Side-chain replacements in a minibinder against phosphoglycolate phosphatase

The target is phosphoglycolate phosphatase: MGKRFELLVFDWDGTLHDSVAAIVTSLQRACLDLDQCMPTDLCARQVIGLGLVDALRHVAPELDEARYPELADRYRFHYLASDLDLKLFDGIHDMIEELHARGYLLAVATGKSRRGLNRVLEYSGIGSFFSASRCADECFSKPHPQMLLELMDEFAIDPENVLMIGDTTHDMQMAINAGVNGMAVTYGAHSSTQLAALNPLWQVDSVADLSALLMDRA

The starting binder is: DEALYQRIMQMLLDYFERSQKGPVDLAALEREFRRLLPRLKSEDNKQRARFAFDMVADGGDDFQ

In silico complex, binder last:
């Protein structure tokens, strides 16, 4: 056989898309707009990968619950104003295309909403390579295993043949909770030390190493 | 191309800001956007402008 895994599940922001800085800045500015304490860079990075409601509660815990829609609107304004480049990390496009050509099933498990994911898939140039996805408005937020359990069910693939690839402890903990192997990348939202504490099967520091290891061992 | 791109982005931002405060006219925005977009020479700037327009037209979207 030659392949260890049949289904490769990717996070988007901080794993495939070079968007962490824009997300952090947008969260910080949104909090300031509503007279909330500006979260530190570390605090803002901690919530990347969660659904928006969970992220907002973490970065603005004292805000009245009724005002979270307003905070979300300020976040979206600043994200739009960031003039976000539609860049995948260098090397991601070629990696995804090659993995697809090799016959891997590819999926996305993301803290984005369905509309947000559909938009970035359309503009990324790699959307057609993915066979399925799960989003934060369709499932319980990471680290709940629902996204992975549903994807495994959809493809009838056993957990031992699934690899979750992500840049946050939420991704690695979701993999643990679903009984699947995790692969961590350190170039995104969470630090190498944070990721290592969850004992991923593999941990890599660059897209080049991610690609090489997947082509060799996955 | 820079000046025109920035003009388009400012138009989109102004619309988004107003949409948070009251009723807005998406059809008028779309007509002006469709008029200005072809005048961009850079395909990269066209793609970025289209992405920004779609974000605005969807009313903004939630993500992490």
């Amino acid at each position: 056989m030659g392949k260890r895994f049949e289904l490769l599940v990717f996070d988007w922001d901080g794993t495939l898309h070079d968007s962490v800085a824009a997300i952090v800045t947008s969260l910080q500015r949104a909090c300031l707009d509503l007279d909330q304490c500006m979260p530190t860079d570390l605090c803002a990075r901690q919530v990347i990968g969660l659904g928006l409601v969970d992220a907002l509660r973490h970065v603005a815990p004292e805000l009245d619950e009724a005002r979270y829609p307003e905070l979300a609107d300020r976040y979206r304004f600043h994200y739009l104003a960031s003039d976000l480049d539609l860049k995948l990390f260098d090397g991601i496009h070629d990696m995804i295309e090659e993995l697809h050509a090799r016959g891997y099933l590819l999926a996305v498990a993301t803290g984005k909403s369905r509309r947000g994911l559909n938009r970035v898939l359309e503009y990324s140039g790699i959307g057609s390579f993915f066979s399925a996805s799960r989003c934060a408005d369709e499932c319980f937020s990471k680290p709940h295993p629902q996204m992975l359990l549903e994807l495994m069910d959809e493809f009838a693939i056993d957990p031992e043949n699934v690899l979750m690839i992500g840049d946050t402890t939420h991704d690695m903990q979701m993999a643990i909770n679903a009984g699947v192997n995790g692969m961590a990348v350190t170039y995104g939202a969470h630090s190498s030390t944070q990721l290592a504490a969850l004992n991923p099967l593999w941990q890599v520091d660059s897209v080049a190493d991610l690609s090489a290891l997947l082509m060799d061992r996955a | 191309d820079e000046a025109l791109y920035q003009r388009i982005m400012q138009m989109l931002l102004d619309y988004f800001e107003r949409s948070q405060k009251g009723p807005v006219d998406l059809a008028a925005l779309e007509r002006e956007f469709r008029r200005l977009l072809p005048r961009l020479k850079s395909e990269d700037n066209k793609q970025r402008a289209r992405f920004a327009f779609d974000m605005v037209a969807d009313g903004g979207d939630d993500f992490q």

Structures and binding changes alike are computed predictions, not laboratory measurements.

1. Computed against the starting design, Asp54Leu, Asp61Tyr and Gln64Leu together are strongly negative for binding. Leucine cannot keep the hydrogen bond from Asp54, on binder helix 3, to target Tyr123, while loop residues 61 and 64 have little contact to lose. The candidate has no reliable bound position, so the cause is unclear. The starting design remains the current lead.

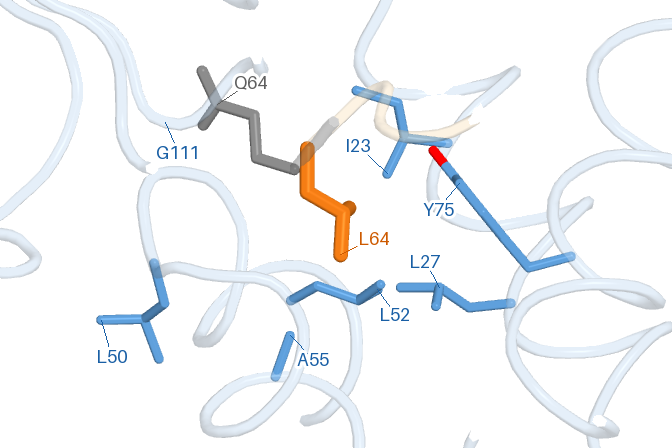
Gln64Leu, with the old side chain gray, the new one orange, and target residues including Leu50, Leu52 and Tyr75 blue. Each close-up shows one of several predicted models, with close polar atoms joined by dashes; the description keeps to bonds found in a majority of the models.

2. For Asp62Glu, the prediction is essentially no change from the current lead, which stays. This binder loop residue trades a backbone hydrogen bond to target Ser113 for a salt bridge with target Arg119, perhaps an even exchange.

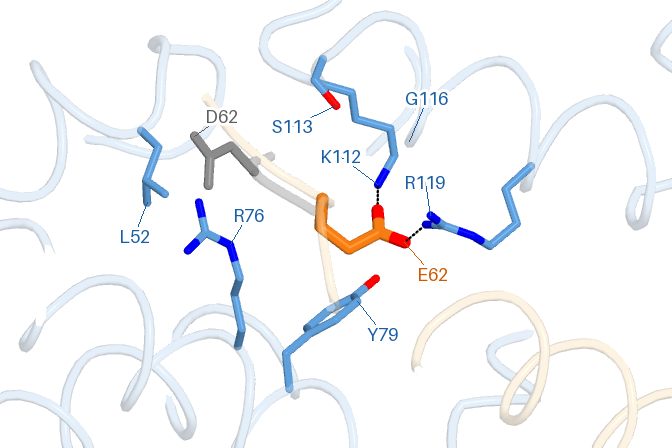
Asp62Glu with target Lys112, Ser113 and Arg119.

3. The Phe51Gly variant is expected to bind less tightly than the current lead and is dropped. On binder helix 3, Phe51 rests against target Leu86, Arg119, Val120 and Tyr123, whereas glycine only grazes Tyr123. Removing the ring probably uncovers this largely hydrophobic patch, and glycine may also loosen the helix.

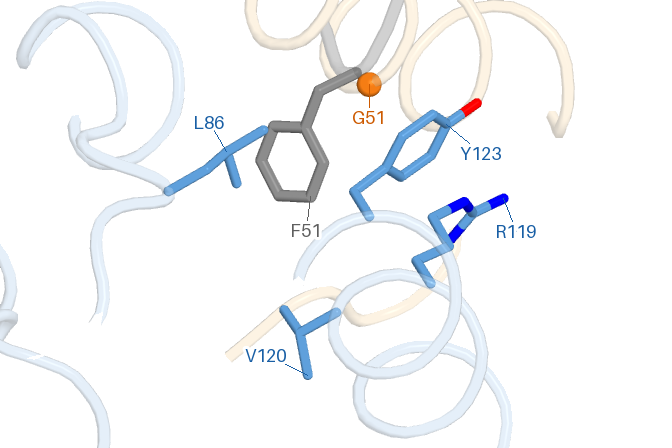
Phe51Gly with target Leu86, Arg119, Val120 and Tyr123.

4. With Met9Arg, Leu13Phe and Asp61Leu, the binder is predicted to grip the target far less tightly, so the current lead stays. Of the original residues, only Leu13 on helix 1 is well engaged, against target Phe77, Leu80 and Ala81. A larger ring might crowd that spot, but no dependable complex emerges to show it.

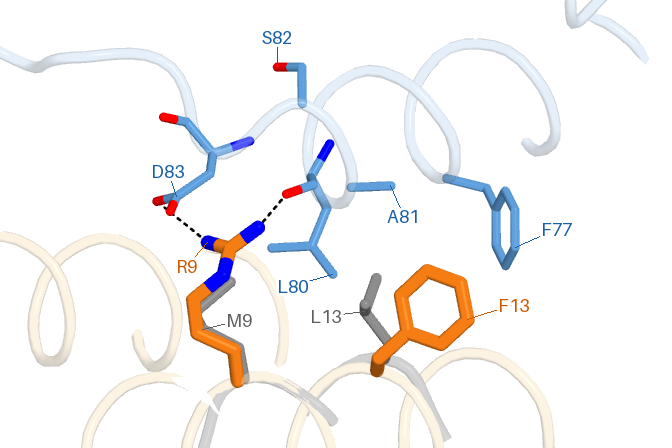
Leu13Phe and Met9Arg with target Phe77, Leu80, Ala81 and Asp83.

5. Our model suggests that Tyr5Glu, Phe16Asn and Phe51Ile greatly hinder recognition of the target, and they are discarded. They remove aromatic rings that lie against target Asp83, Phe77 and Tyr123, respectively. Lost packing and a new negative charge near Asp83 are plausible causes, though the binder cannot be placed with confidence.

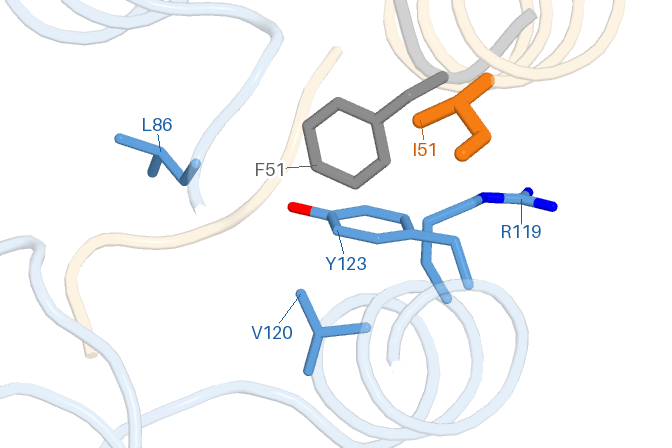
Phe51Ile with target Leu86, Val120 and Tyr123.

6. Computed against the current lead, Phe16Trp, Gln47Ile and Phe51Leu are negative for binding and are not kept. Binder Trp16 retains its packing and adds a hydrogen bond to target Asp73. However, Ile47 gives up target Leu86 and a hydrogen bond to the Tyr123 backbone, and Leu51 does not reach target Val120. These helix 3 losses may outweigh the gain.

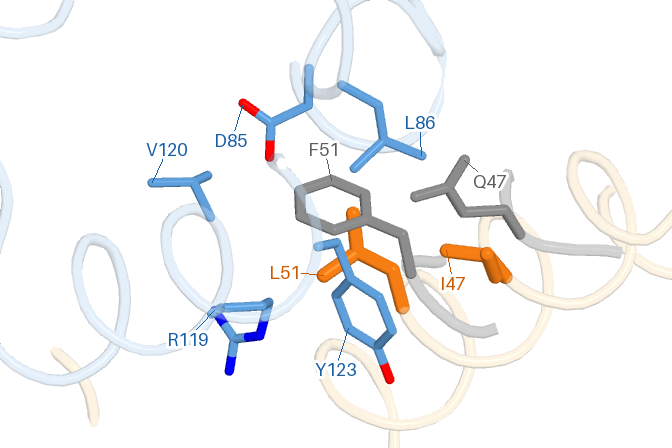
Phe51Leu and Gln47Ile with target Leu86, Val120 and Tyr123.

7. For Phe63Trp, the prediction is an improvement, and this candidate becomes the current lead. The phenylalanine in the binder's terminal loop only brushes the target. Tryptophan settles against target Leu27, Gly51, Leu52, Ala55 and Tyr75 and hydrogen-bonds to the Leu50 backbone. Its larger ring likely fills this hydrophobic pocket better, while offering an NH donor that phenylalanine's ring lacks.

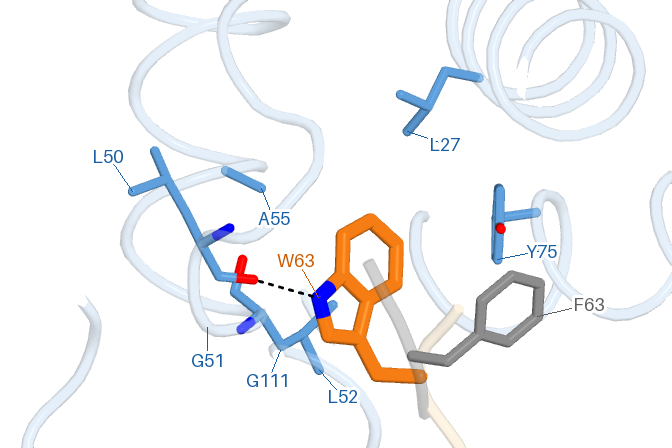
Phe63Trp with target Leu27, Leu50, Leu52 and Tyr75.

8. The variant with Gln20Arg, Gln47Ile and Asp62Glu is expected to bind more tightly and becomes the current lead. Binder Arg20 stays against target Asp73 but loses a hydrogen bond to its backbone, and Ile47 stays against target Tyr123. Binder Glu62 keeps the salt bridge to target Arg119 that Asp62 by now makes, but exchanges hydrogen bonds to Ser113 and Gly116 for packing against Gly116. New contacts from binder Met55 and Asp61 to target Arg76 may help, though no single replacement can take the credit.

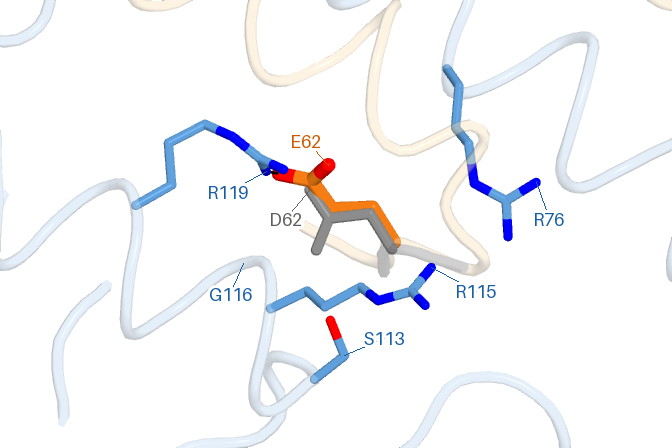
Asp62Glu with target Arg76, Gly116 and Arg119.

9. With Ile47Lys, Gly60Asp and Gln64Ile, the binder is predicted to grip less tightly, so the current lead stays. Binder Lys47 largely leaves target Tyr123, while Asp60 gains a salt bridge with target Arg119. Ile64 meets target Leu27, Ile48 and Tyr75, but neighbouring binder Trp63 loses Leu27, and both lose hydrogen bonds to the target's Leu50 backbone. Isoleucine may be competing for the tryptophan's pocket here.

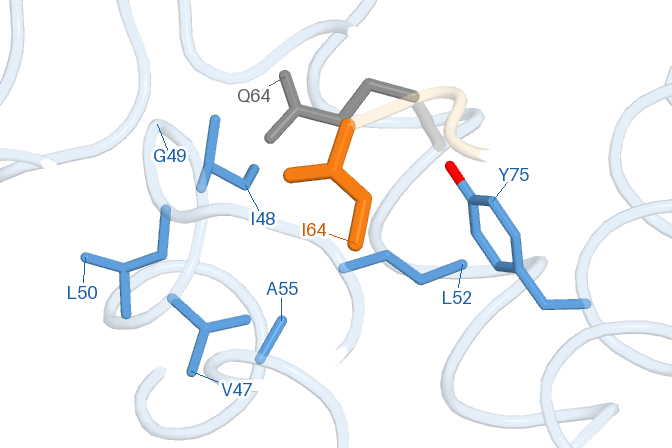
Gln64Ile with target Ile48, Leu50 and Tyr75.

10. Our model suggests that Gln64Ile alone hinders recognition, and it is set aside. The binder's end residue exchanges hydrogen bonds with target Leu50 and Lys112 for packing against Tyr75 and Tyr79. A branched, hydrophobic side chain may suit this loop tip poorly, even when it finds something to touch.

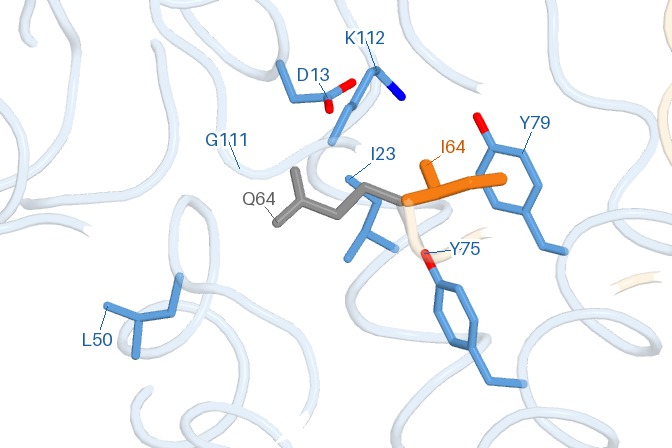
Gln64Ile with target Leu50, Tyr75, Tyr79 and Lys112.

11. Computed against the current lead, Arg20His, Phe51Val and Gln64Met are strongly negative for binding and are dropped. Binder His20 gains a hydrogen bond to target Asp73, and Met64 swaps its hydrogen bonds for contact with target Ile23, Val47 and Ile48. The smaller Val51 misses target Val120, while binder Arg50 and Asp54 lose interactions with target Tyr123, suggesting that helix 3 sits less snugly.

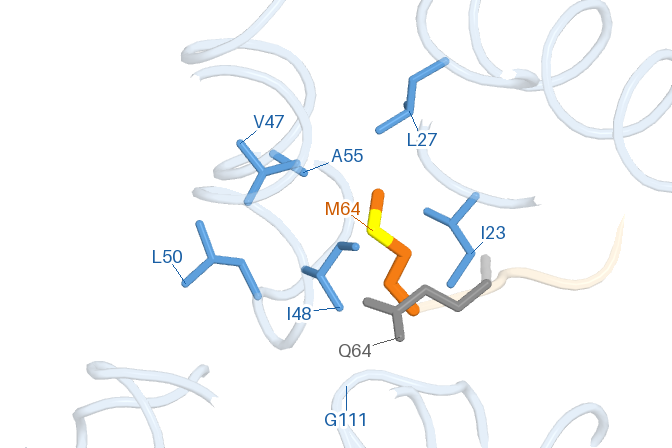
Gln64Met with target Ile23, Val47 and Ile48.

12. For Met55Gln, Asp61Trp and Gln64Tyr, the prediction is a large regression, and the current lead stands. Met55 on binder helix 3 nestles among target Arg76, Tyr79, Leu80 and Arg119, and loop residues 61 and 64 supply hydrogen bonds. A polar amide at 55 or bulky rings in the loop could disrupt this, but there is no trustworthy bound structure to check.

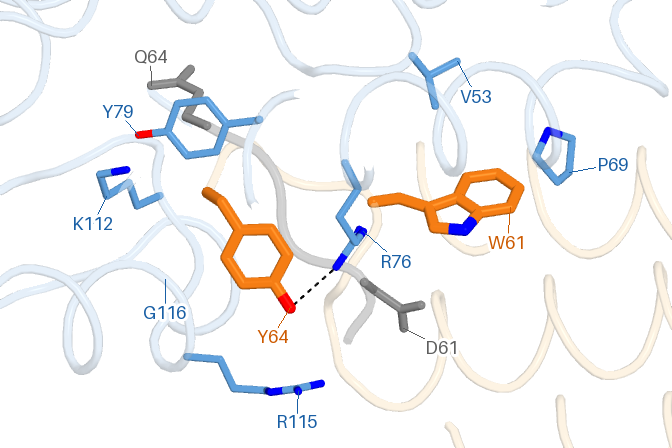
Gln64Tyr and Asp61Trp with target Arg76, Tyr79, Lys112 and Arg115.

13. The variant with Met9Lys, Ser42Asp and Gln64Gly is expected to bind more tightly and becomes the current lead. On binder helix 1, Met9 simply leans on target Leu80. Lysine hydrogen-bonds to the backbone of target Leu80 and Ser82 and lies along Ala81 and Leu84, a good use of a long chain tipped with an amine. Binder position 42 has no lasting contact either way, and Gly64 surrenders glutamine's hydrogen bonds. Lys9 is a plausible contributor, but its effect is not isolated.

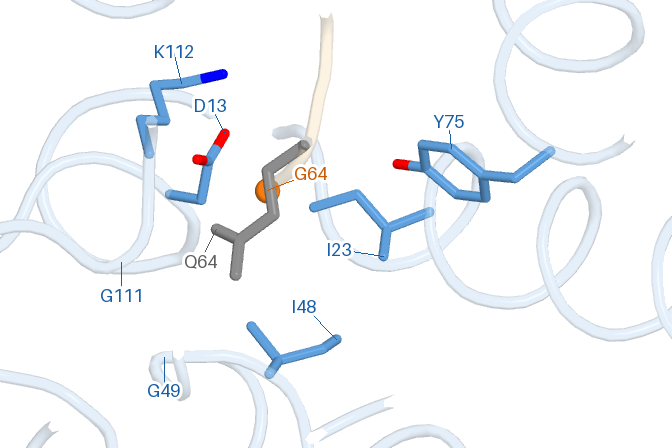
Gln64Gly with target Asp13, Ile23, Tyr75 and Lys112.

14. With Phe16Ala, Val56Lys and Gly64Asp, the binder is predicted to grip far less tightly, so none is kept. Binder Ala16 retains target Phe77 but loses Asp73 and Arg76, and Lys56 scarcely meets target Leu80, where valine packs. Binder Asp64 makes little contact and brings a negative charge near target Asp13. Lost packing and repulsion may both contribute.

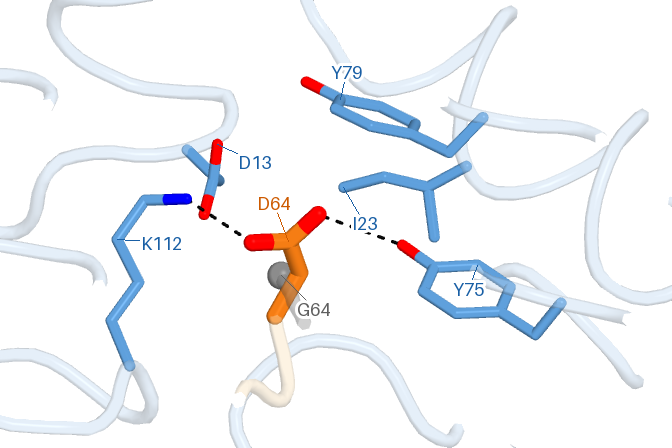
Gly64Asp with target Asp13, Tyr75 and Lys112.

15. Our model suggests that Lys9Val, Phe51Gln and Asp61Leu greatly hinder recognition, leaving the current lead in place. Binder Val9 cannot make lysine's hydrogen bonds, and polar Gln51 keeps only target Tyr123 from the patch that phenylalanine covers. Binder Leu61 touches target Arg76 but abandons Ser113, Arg115 and Arg119. Any of these losses could matter.

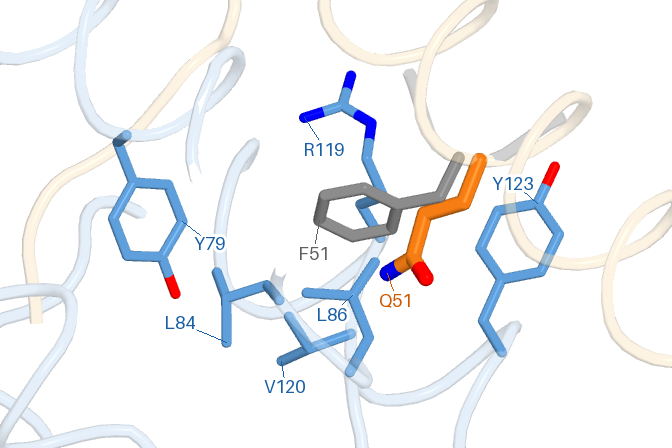
Phe51Gln with target Leu84, Leu86, Val120 and Tyr123.

The best design is candidate 13, which carries Met9Lys, Gln20Arg, Ser42Asp, Gln47Ile, Asp62Glu, Phe63Trp and Gln64Gly. It has a confidently modelled interface and is predicted to bind far better than the start: DEALYQRIKQMLLDYFERSRKGPVDLAALEREFRRLLPRLKDEDNKIRARFAFDMVADGGDEWG

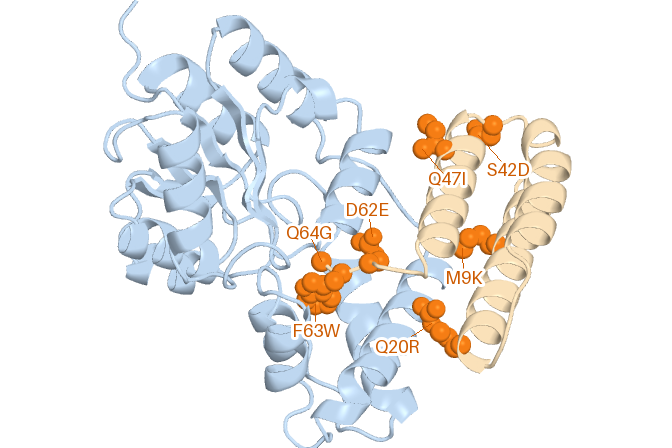
The final complex, with the target pale blue, the binder pale orange and side chains that differ from the start as orange spheres.

The predictions favor large aromatic anchors at binder positions 51 and 63, each supported by a single replacement. Phenylalanine at 51 covers the patch around target Val120 and Tyr123, and tryptophan at 63 occupies the pocket by target Leu27, Leu52 and Tyr75. With less direct evidence, they favor hydrophobic Leu13, Phe16, Met55 and Val56 on the binder, facing the target helix that bears Phe77 and Leu80. Favored polar partners include lysine at 9 for the target backbone near Ser82, Glu17 for target Arg74, and acidic residues at 58 and 62 for target Arg119.

The predictions disfavor shrinking binder Phe51 or placing a bulky hydrophobic residue at 64, where glycine is tolerated. Candidates that remove the ring at 16 or make 61 hydrophobic also fare badly, though always alongside other replacements.